Engineer: The starting design is a 94-residue minibinder against a bacterial MarR family transcriptional regulator.

Target: MKYYNCGFLFQQIKQLQSRILDRKLSEMNVDAFNGAQGRILYVLWKNDGVPISEIARKTGLSMATLTGMLDRMEAVDLLHRFTDPNDRRKLVIRLTDKAYSLENDYNDVCSQMDGILFEGFKEKEIETLQALLERILKNLESADAQN

Starting binder: SDLELVSVELEGNNVVLRFRDERGRVERKQIFVPRADSTEESHARRIREAMEEFYRSFRRRKGLAPDSEEALRFLEELIREVIEEVLRLLREAR

The predicted pose of the binder on its target:
Amino acid sequence: MKYYNCGFLFQQIKQLQSRILDRKLSEMNVDAFNGAQGRILYVLWKNDGVPISEIARKTGLSMATLTGMLDRMEAVDLLHRFTDPNDRRKLVIRLTDKAYSLENDYNDVCSQMDGILFEGFKEKEIETLQALLERILKNLESADAQN
Amino acid sequence: SDLELVSVELEGNNVVLRFRDERGRVERKQIFVPRADSTEESHARRIREAMEEFYRSFRRRKGLAPDSEEALRFLEELIREVIEEVLRLLREAR
């Protein structure tokens, strides 16, 4: 039995996109991190020096998953943890110069991914798709929060 | 003065920009340009946004303030040059 098939498509798209993204990062010698860690870096490149809880909120990662990823990223000198001088119970994350040196290469890979994803698309179609995906995301976030 | 546009090339649906910094090192920036049914105004807007992000990142890597009056004036002139060259490239590719 087949309904709207969107859930299946989401999984296939995620799997293929992740595989292609990781390959492109490797080809550009940006293999200090994978695509999942890239999402954490993206948040920090926009707003460095934020608490771990803010990163979890913006990435949608559980605290357990995020902590493990941050451990691995710290081990390869992409970021460091600091205690907040104004609240010693808070840890804040700051990027290293190594991480900042990777930002442009990562953004270029994201541009290449857009070129693959949206081959043949009109700009209005891309904007509409993004708006529809954001609506789906909001519905899922609401359902998850009711849990 | 801290970046000079060296080349503009089209690779698939991406424009590849190359800049030379003050030490002669090449900085590369790629911008996705959806070409189906897009206007020059839309391309210019996309280029401006990408260049603002790129330049802020570039200044951060150099330990420089991205928003000084001189930096913003330079960025505006650089953006105009990049837009002009990219639109020329896209017209020629039609």

How does it sit?

Analyst: Every structure and binding outcome here is computed, with nothing measured experimentally. The binder's third strand lies along a target helix, where Gln30 makes backbone hydrogen bonds to the target's Asp108 and Ser111, with Phe32 packed further along. The following binder loop meets the target's Lys122 and Glu123, and the binder's first helix reaches the target's Lys46 and Tyr100 through Asn104.

Engineer: Take R28Y/F32N. On that strand, binder Arg28 has a salt bridge to target Asp108 and a backbone hydrogen bond to Asn104. Phe32 rests on target Asp114, Gly115, Phe118 and Ile126. Is this design worse at binding than the start?

Analyst: Yes, it is predicted to be far worse. No reliable pose emerges, so there are no new contacts to read. A small, polar asparagine probably suits that largely nonpolar patch poorly, but the two mutations can't be separated.

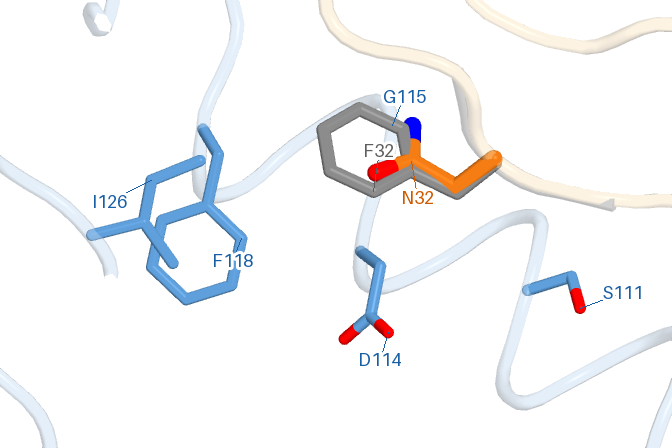
F32N beside target Gly115, Phe118 and Ile126, with the old side chain gray, the new one orange and target residues blue. Throughout, dashed lines are the polar contacts of just the one model drawn; the text counts only contacts that most of the models share.

Engineer: F32L/S38D replaces the same phenylalanine, plus loop Ser38, which only grazes target Glu123. True or false: binding changes very little.

Analyst: False; predicted binding deteriorates sharply. Leu32 touches only target Asp114, and Asp38 finds no lasting partner. Binder Asp37 ends up near the like-charged Glu123. Lost aromatic packing and charge repulsion may both contribute.

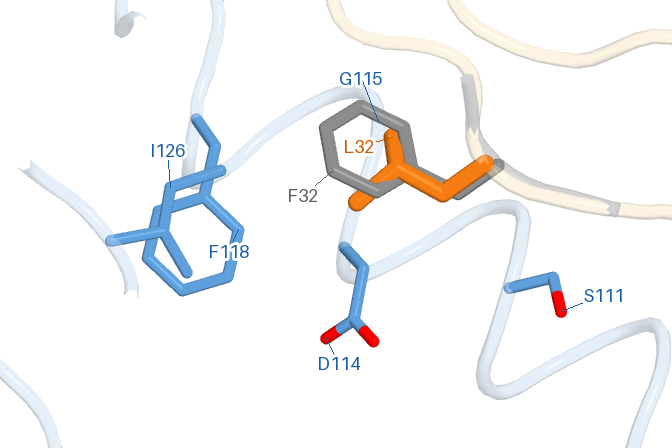
F32L with target Asp114, Gly115, Phe118 and Ile126.

Engineer: R45G/E53I is in the binder's first helix. Arg45 has no steady contact, while Glu53 pairs with target Lys46. Tighter, looser or the same?

Analyst: About the same in the prediction, so the start remains the incumbent. Gly45 makes no stable contact either. Ile53 trades the salt bridge for packing on target Glu103, Asn104 and Asn107, and nearby hydrogen bonds rearrange. Gains and losses may cancel.

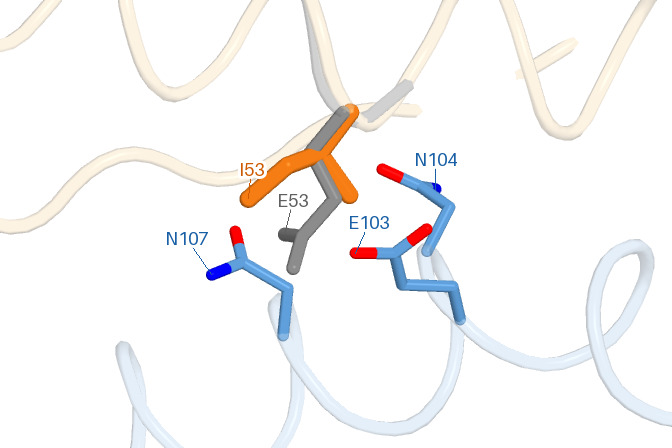
E53I near target Glu103, Asn104 and Asn107, with the old binder laid onto the new pose.

Engineer: In P34Y/R61E, the binder's loop proline sits on target Glu123 and Ile126, and its helical arginine on Tyr100 and Ser101. Is binding increased, decreased or unchanged?

Analyst: Decreased, by prediction. Tyr34 keeps both partners, but Glu61 keeps only Ser101, and binder Ser57 loses its hydrogen bond to target Glu103. The cost could be losing proline's rigidity, or putting an acid near an acidic surface.

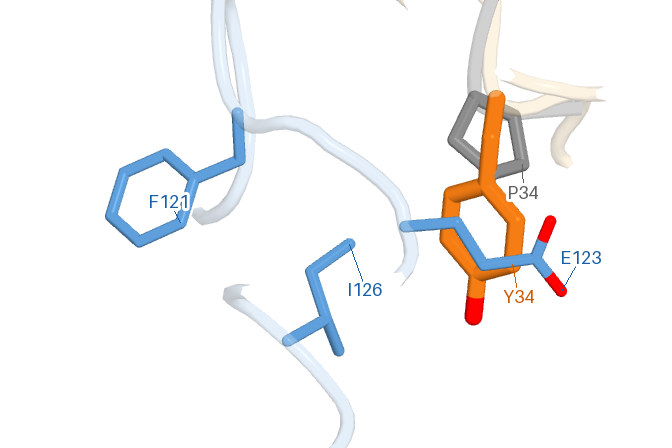
P34Y with target Phe121, Glu123 and Ile126.

Engineer: How does K29Q/R45E alter the interaction? Binder Lys29, on the third strand, forms a salt bridge with target Asp108, and Arg45 has no regular partner.

Analyst: The modelled interaction is diminished. Gln29 only brushes Asp108, Glu45 stays unengaged, and binder Gln30 loses its hydrogen bond to target Gln112. The missing Lys29 charge pair is a plausible cause, despite a new one between binder Arg60 and target Glu103.

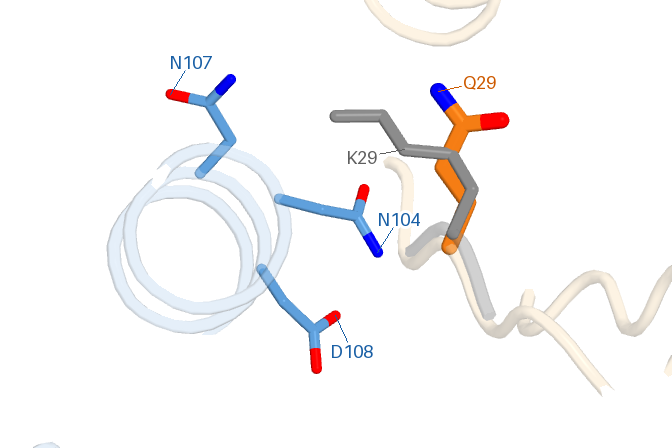
K29Q with target Asn104, Asn107 and Asp108.

Engineer: R46W/R60Q changes two helical arginines. Binder Arg46 pairs with target Glu123, and Arg60 leans on Tyr100. Is it worse than the incumbent?

Analyst: Yes, it is expected to bind worse. Trp46 packs on Glu123 without a salt bridge, and Gln60 still meets Tyr100. Tryptophan may be too bulky here, or glutamine a poorer partner for the ring, but the contacts don't settle it.

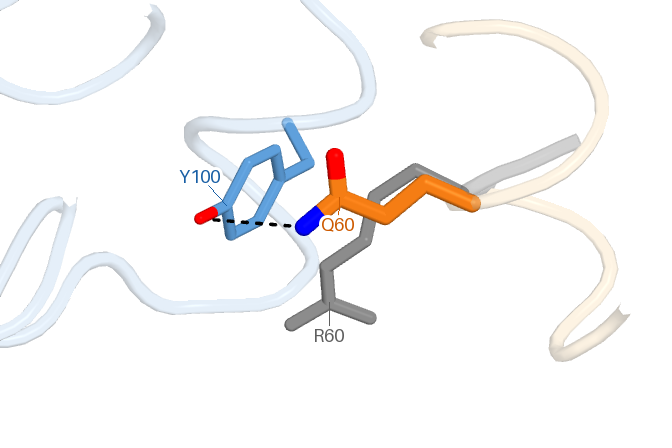
R60Q beside target Tyr100.

Engineer: Now R45E alone, reversing a binder charge that has no steady target contact. True or false: it makes little difference.

Analyst: True, as computed, and it isn't kept. Glu45 doesn't engage the target either. That points to K29Q as the likely liability in the earlier pair.

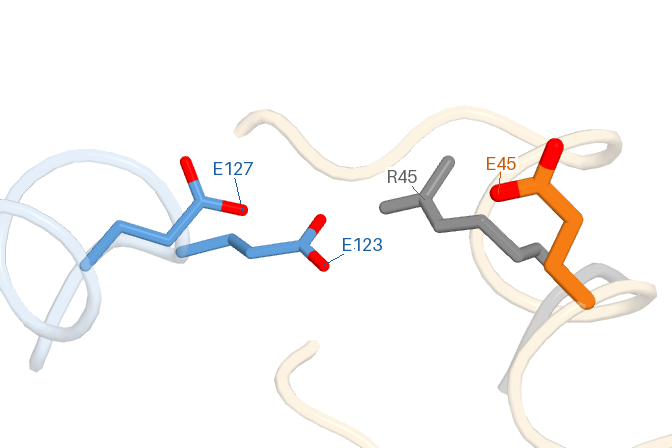
R45E near target Glu123 and Glu127.

Engineer: What's the verdict on R28M, at the binder arginine that bonds to target Asn104 and Asp108?

Analyst: Predicted binding is about the same, so the incumbent stays. Met28 retains the backbone hydrogen bond to Asn104 and gives up the salt bridge, which therefore seems dispensable.

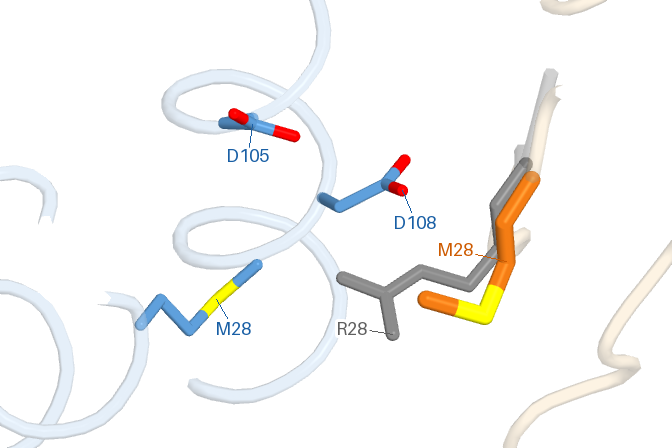
Binder mutation R28M with the target's Met28, Asp105 and Asp108.

Engineer: Classify A36Q. The binder's loop alanine touches target Lys122.

Analyst: Predicted binding is increased, and this becomes the incumbent. Gln36 packs on target Gly120 as well as Lys122, and its backbone hydrogen-bonds to that of Glu123. The longer side chain probably helps seat the two loops together.

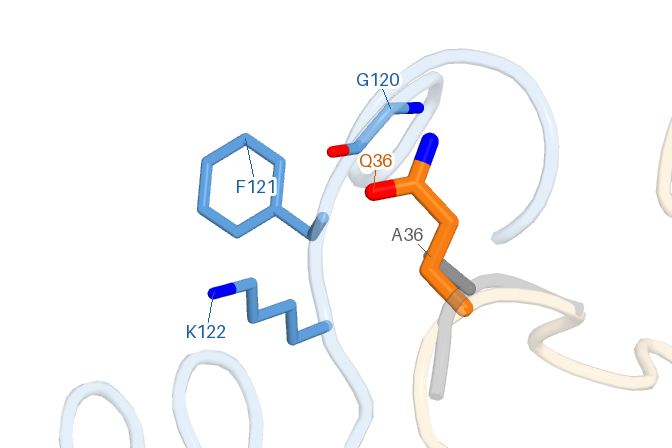
A36Q against target Gly120, Phe121 and Lys122.

Engineer: Q30I/Q36E changes that new glutamine and binder Gln30. Besides its backbone bonds, Gln30 packs on target Asp108 and Gln112 and hydrogen-bonds to the latter. What happens to the interaction?

Analyst: It is enhanced in the prediction, and both mutations carry forward. Ile30 loses the Gln112 hydrogen bond but keeps the backbone bonds and extends its packing to Ser111. Glu36 holds its contacts and adds target Phe121. Branched isoleucine suits a strand, and glutamate may suit the neighbouring Lys122, so either could be responsible.

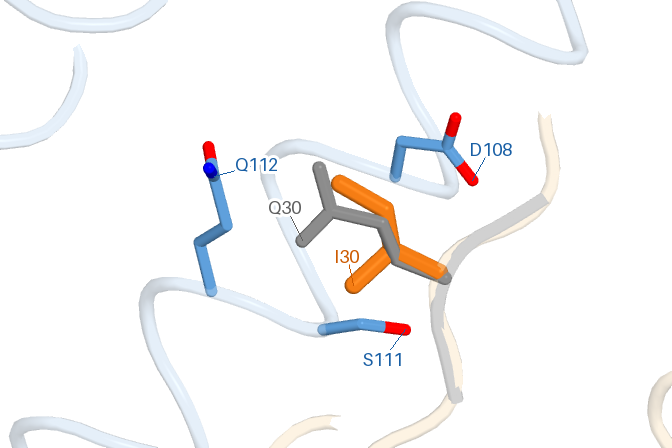
Q30I with target Asp108, Ser111 and Gln112.

Engineer: Consider F32E/R46I. Binder Phe32 now touches target Ser111 along with its original patch, and Arg46 still pairs with Glu123. Is this worse than the incumbent?

Analyst: Yes, far worse by prediction, with no dependable pose. Glutamate would put a negative charge beside target Asp114 and the nonpolar Phe118 and Ile126. That is a likely problem, though this design doesn't isolate it.

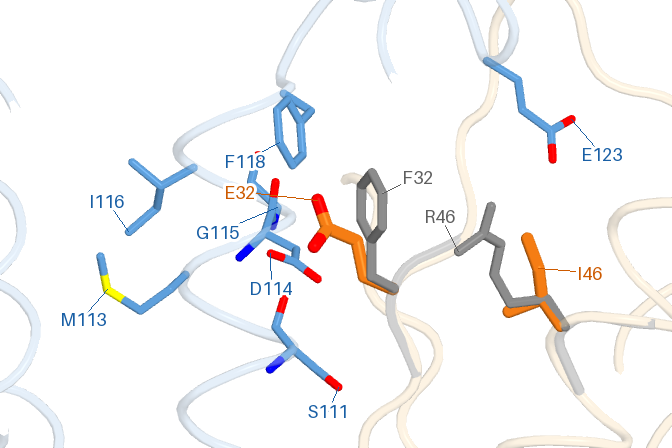
F32E/R46I laid onto the earlier design's pose, with target Asp114, Gly115, Phe118 and Glu123.

Engineer: N14L/R46I also replaces that Arg46, along with Asn14 on the binder's second strand, which hydrogen-bonds to the backbone of target Ser111. True or false: binding hardly changes.

Analyst: False; predicted binding improves, giving a new incumbent with both mutations. Leu14 packs on target Gln112, and binder Asn13 gains packing and a hydrogen bond to the backbone of Gly115. Ile46 has no persistent contact, so the gain plausibly comes from around Leu14. The Arg46 salt bridge looks expendable, which implicates F32E in the previous design.

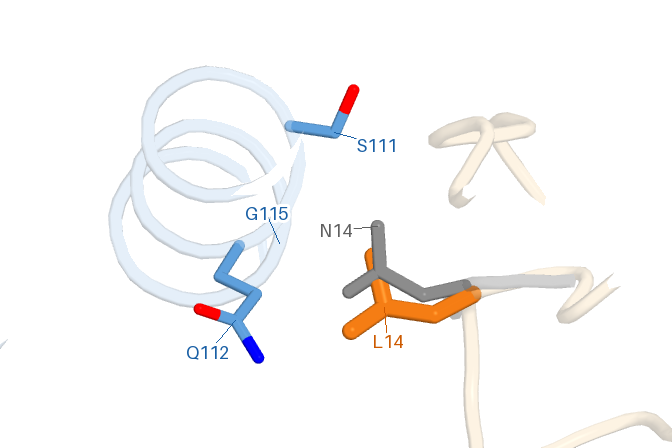
N14L with target Ser111, Gln112 and Gly115.

Engineer: R45E/E53Q changes the binder's unengaged Arg45 and the glutamate paired with target Lys46. Tighter, looser or the same?

Analyst: Much the same, as modelled, and neither is adopted. Glu45 remains free, and Gln53 just skims target Asn107. As with E53I, losing the Lys46 pairing appears to cost little.

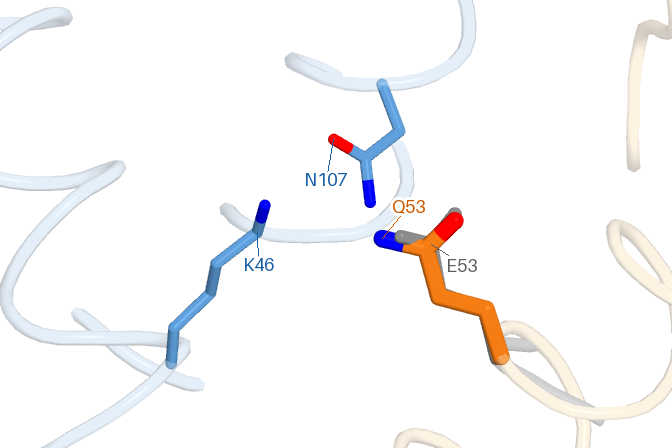
E53Q near target Lys46 and Asn107.

Engineer: L14S/E53Y replaces the binder leucine lying on target Gln112, and the same Glu53. How would you classify it?

Analyst: Computed binding is decreased. Ser14 hardly reaches target Ser111, and binder Asn13 loses its contacts with Gly115 and Glu119. Tyr53 packs on and hydrogen-bonds to target Glu103. Since position 53 has tolerated other changes, I suspect the loss of leucine, without excluding the tyrosine.

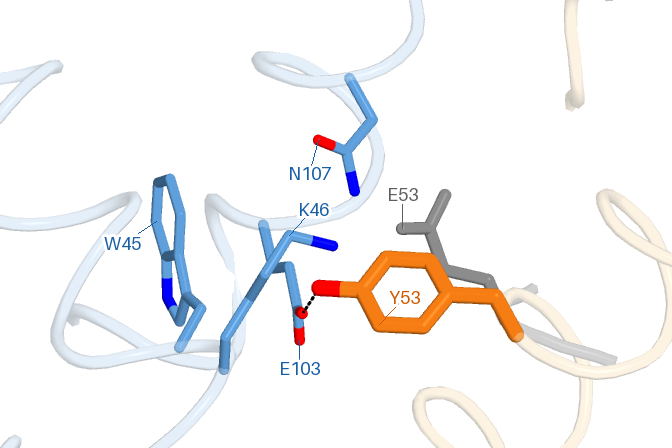
E53Y with target Trp45, Lys46, Glu103 and Asn107.

Engineer: In K29N/P34H, binder Lys29 pairs with target Asp108, and Pro34 rests on Glu123. How is the interaction altered?

Analyst: It is predicted to be diminished. Asn29 scarcely meets Asp108. His34 still packs on Glu123, but binder Glu36 loses its backbone bond to that residue. A lost charge pair and a disturbed loop could each matter.

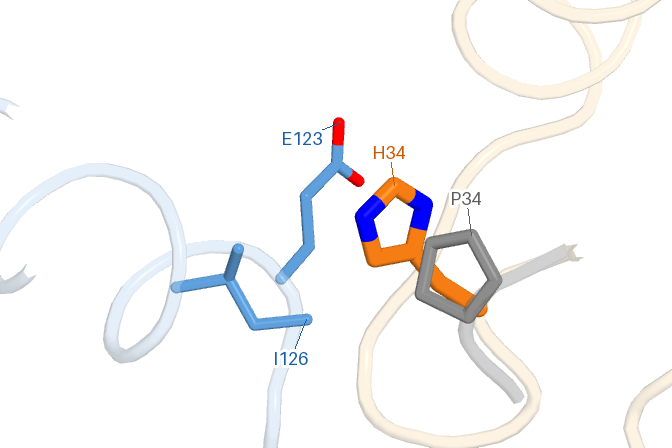
P34H beside target Glu123 and Ile126.

Engineer: Which design is best overall?

Analyst: The incumbent, carrying N14L/Q30I/A36E/R46I relative to the start. It is predicted to bind far better, with a confidently modelled interface.

Final binder: SDLELVSVELEGNLVVLRFRDERGRVERKIIFVPREDSTEESHARIIREAMEEFYRSFRRRKGLAPDSEEALRFLEELIREVIEEVLRLLREAR

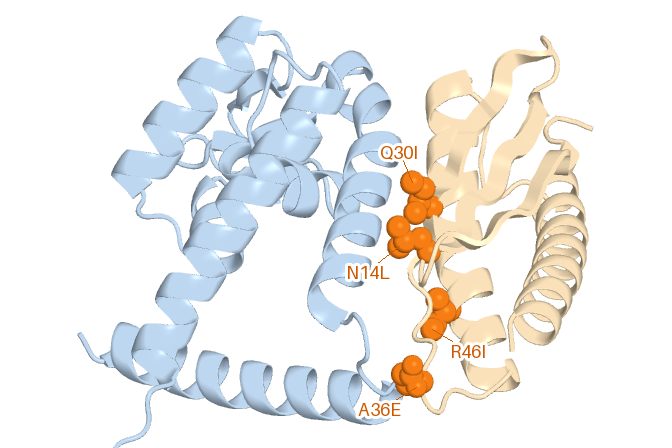
The final complex, with the target pale blue, the binder pale orange and side chains that differ from the start as orange spheres.

Engineer: So what does this target want from a binder?

Analyst: The predictions favor a strand hydrogen-bonded through its backbone to the target's Asn104, Asp108 and Ser111, with an aromatic ring at binder position 32 over Gly115, Phe118 and Ile126. Every design replacing Phe32 fares far worse, though each has a second mutation.

Around that, they favor nonpolar Leu14 and Ile30 against target Gln112, a positive Lys29 for Asp108, and glutamine or glutamate at 36 against the target's Gly120 to Lys122 loop. Of the improvements, only A36Q stands on its own. Binder position 45 is permissive, and the salt bridges from 28, 46 and 53 seem optional.

The changes to avoid, judging from paired mutations, are a smaller or charged residue at 32, serine at 14, a neutral amide at 29 and a bulky replacement for Pro34. Extra acids at 38 or 61, near the target's own, also look risky.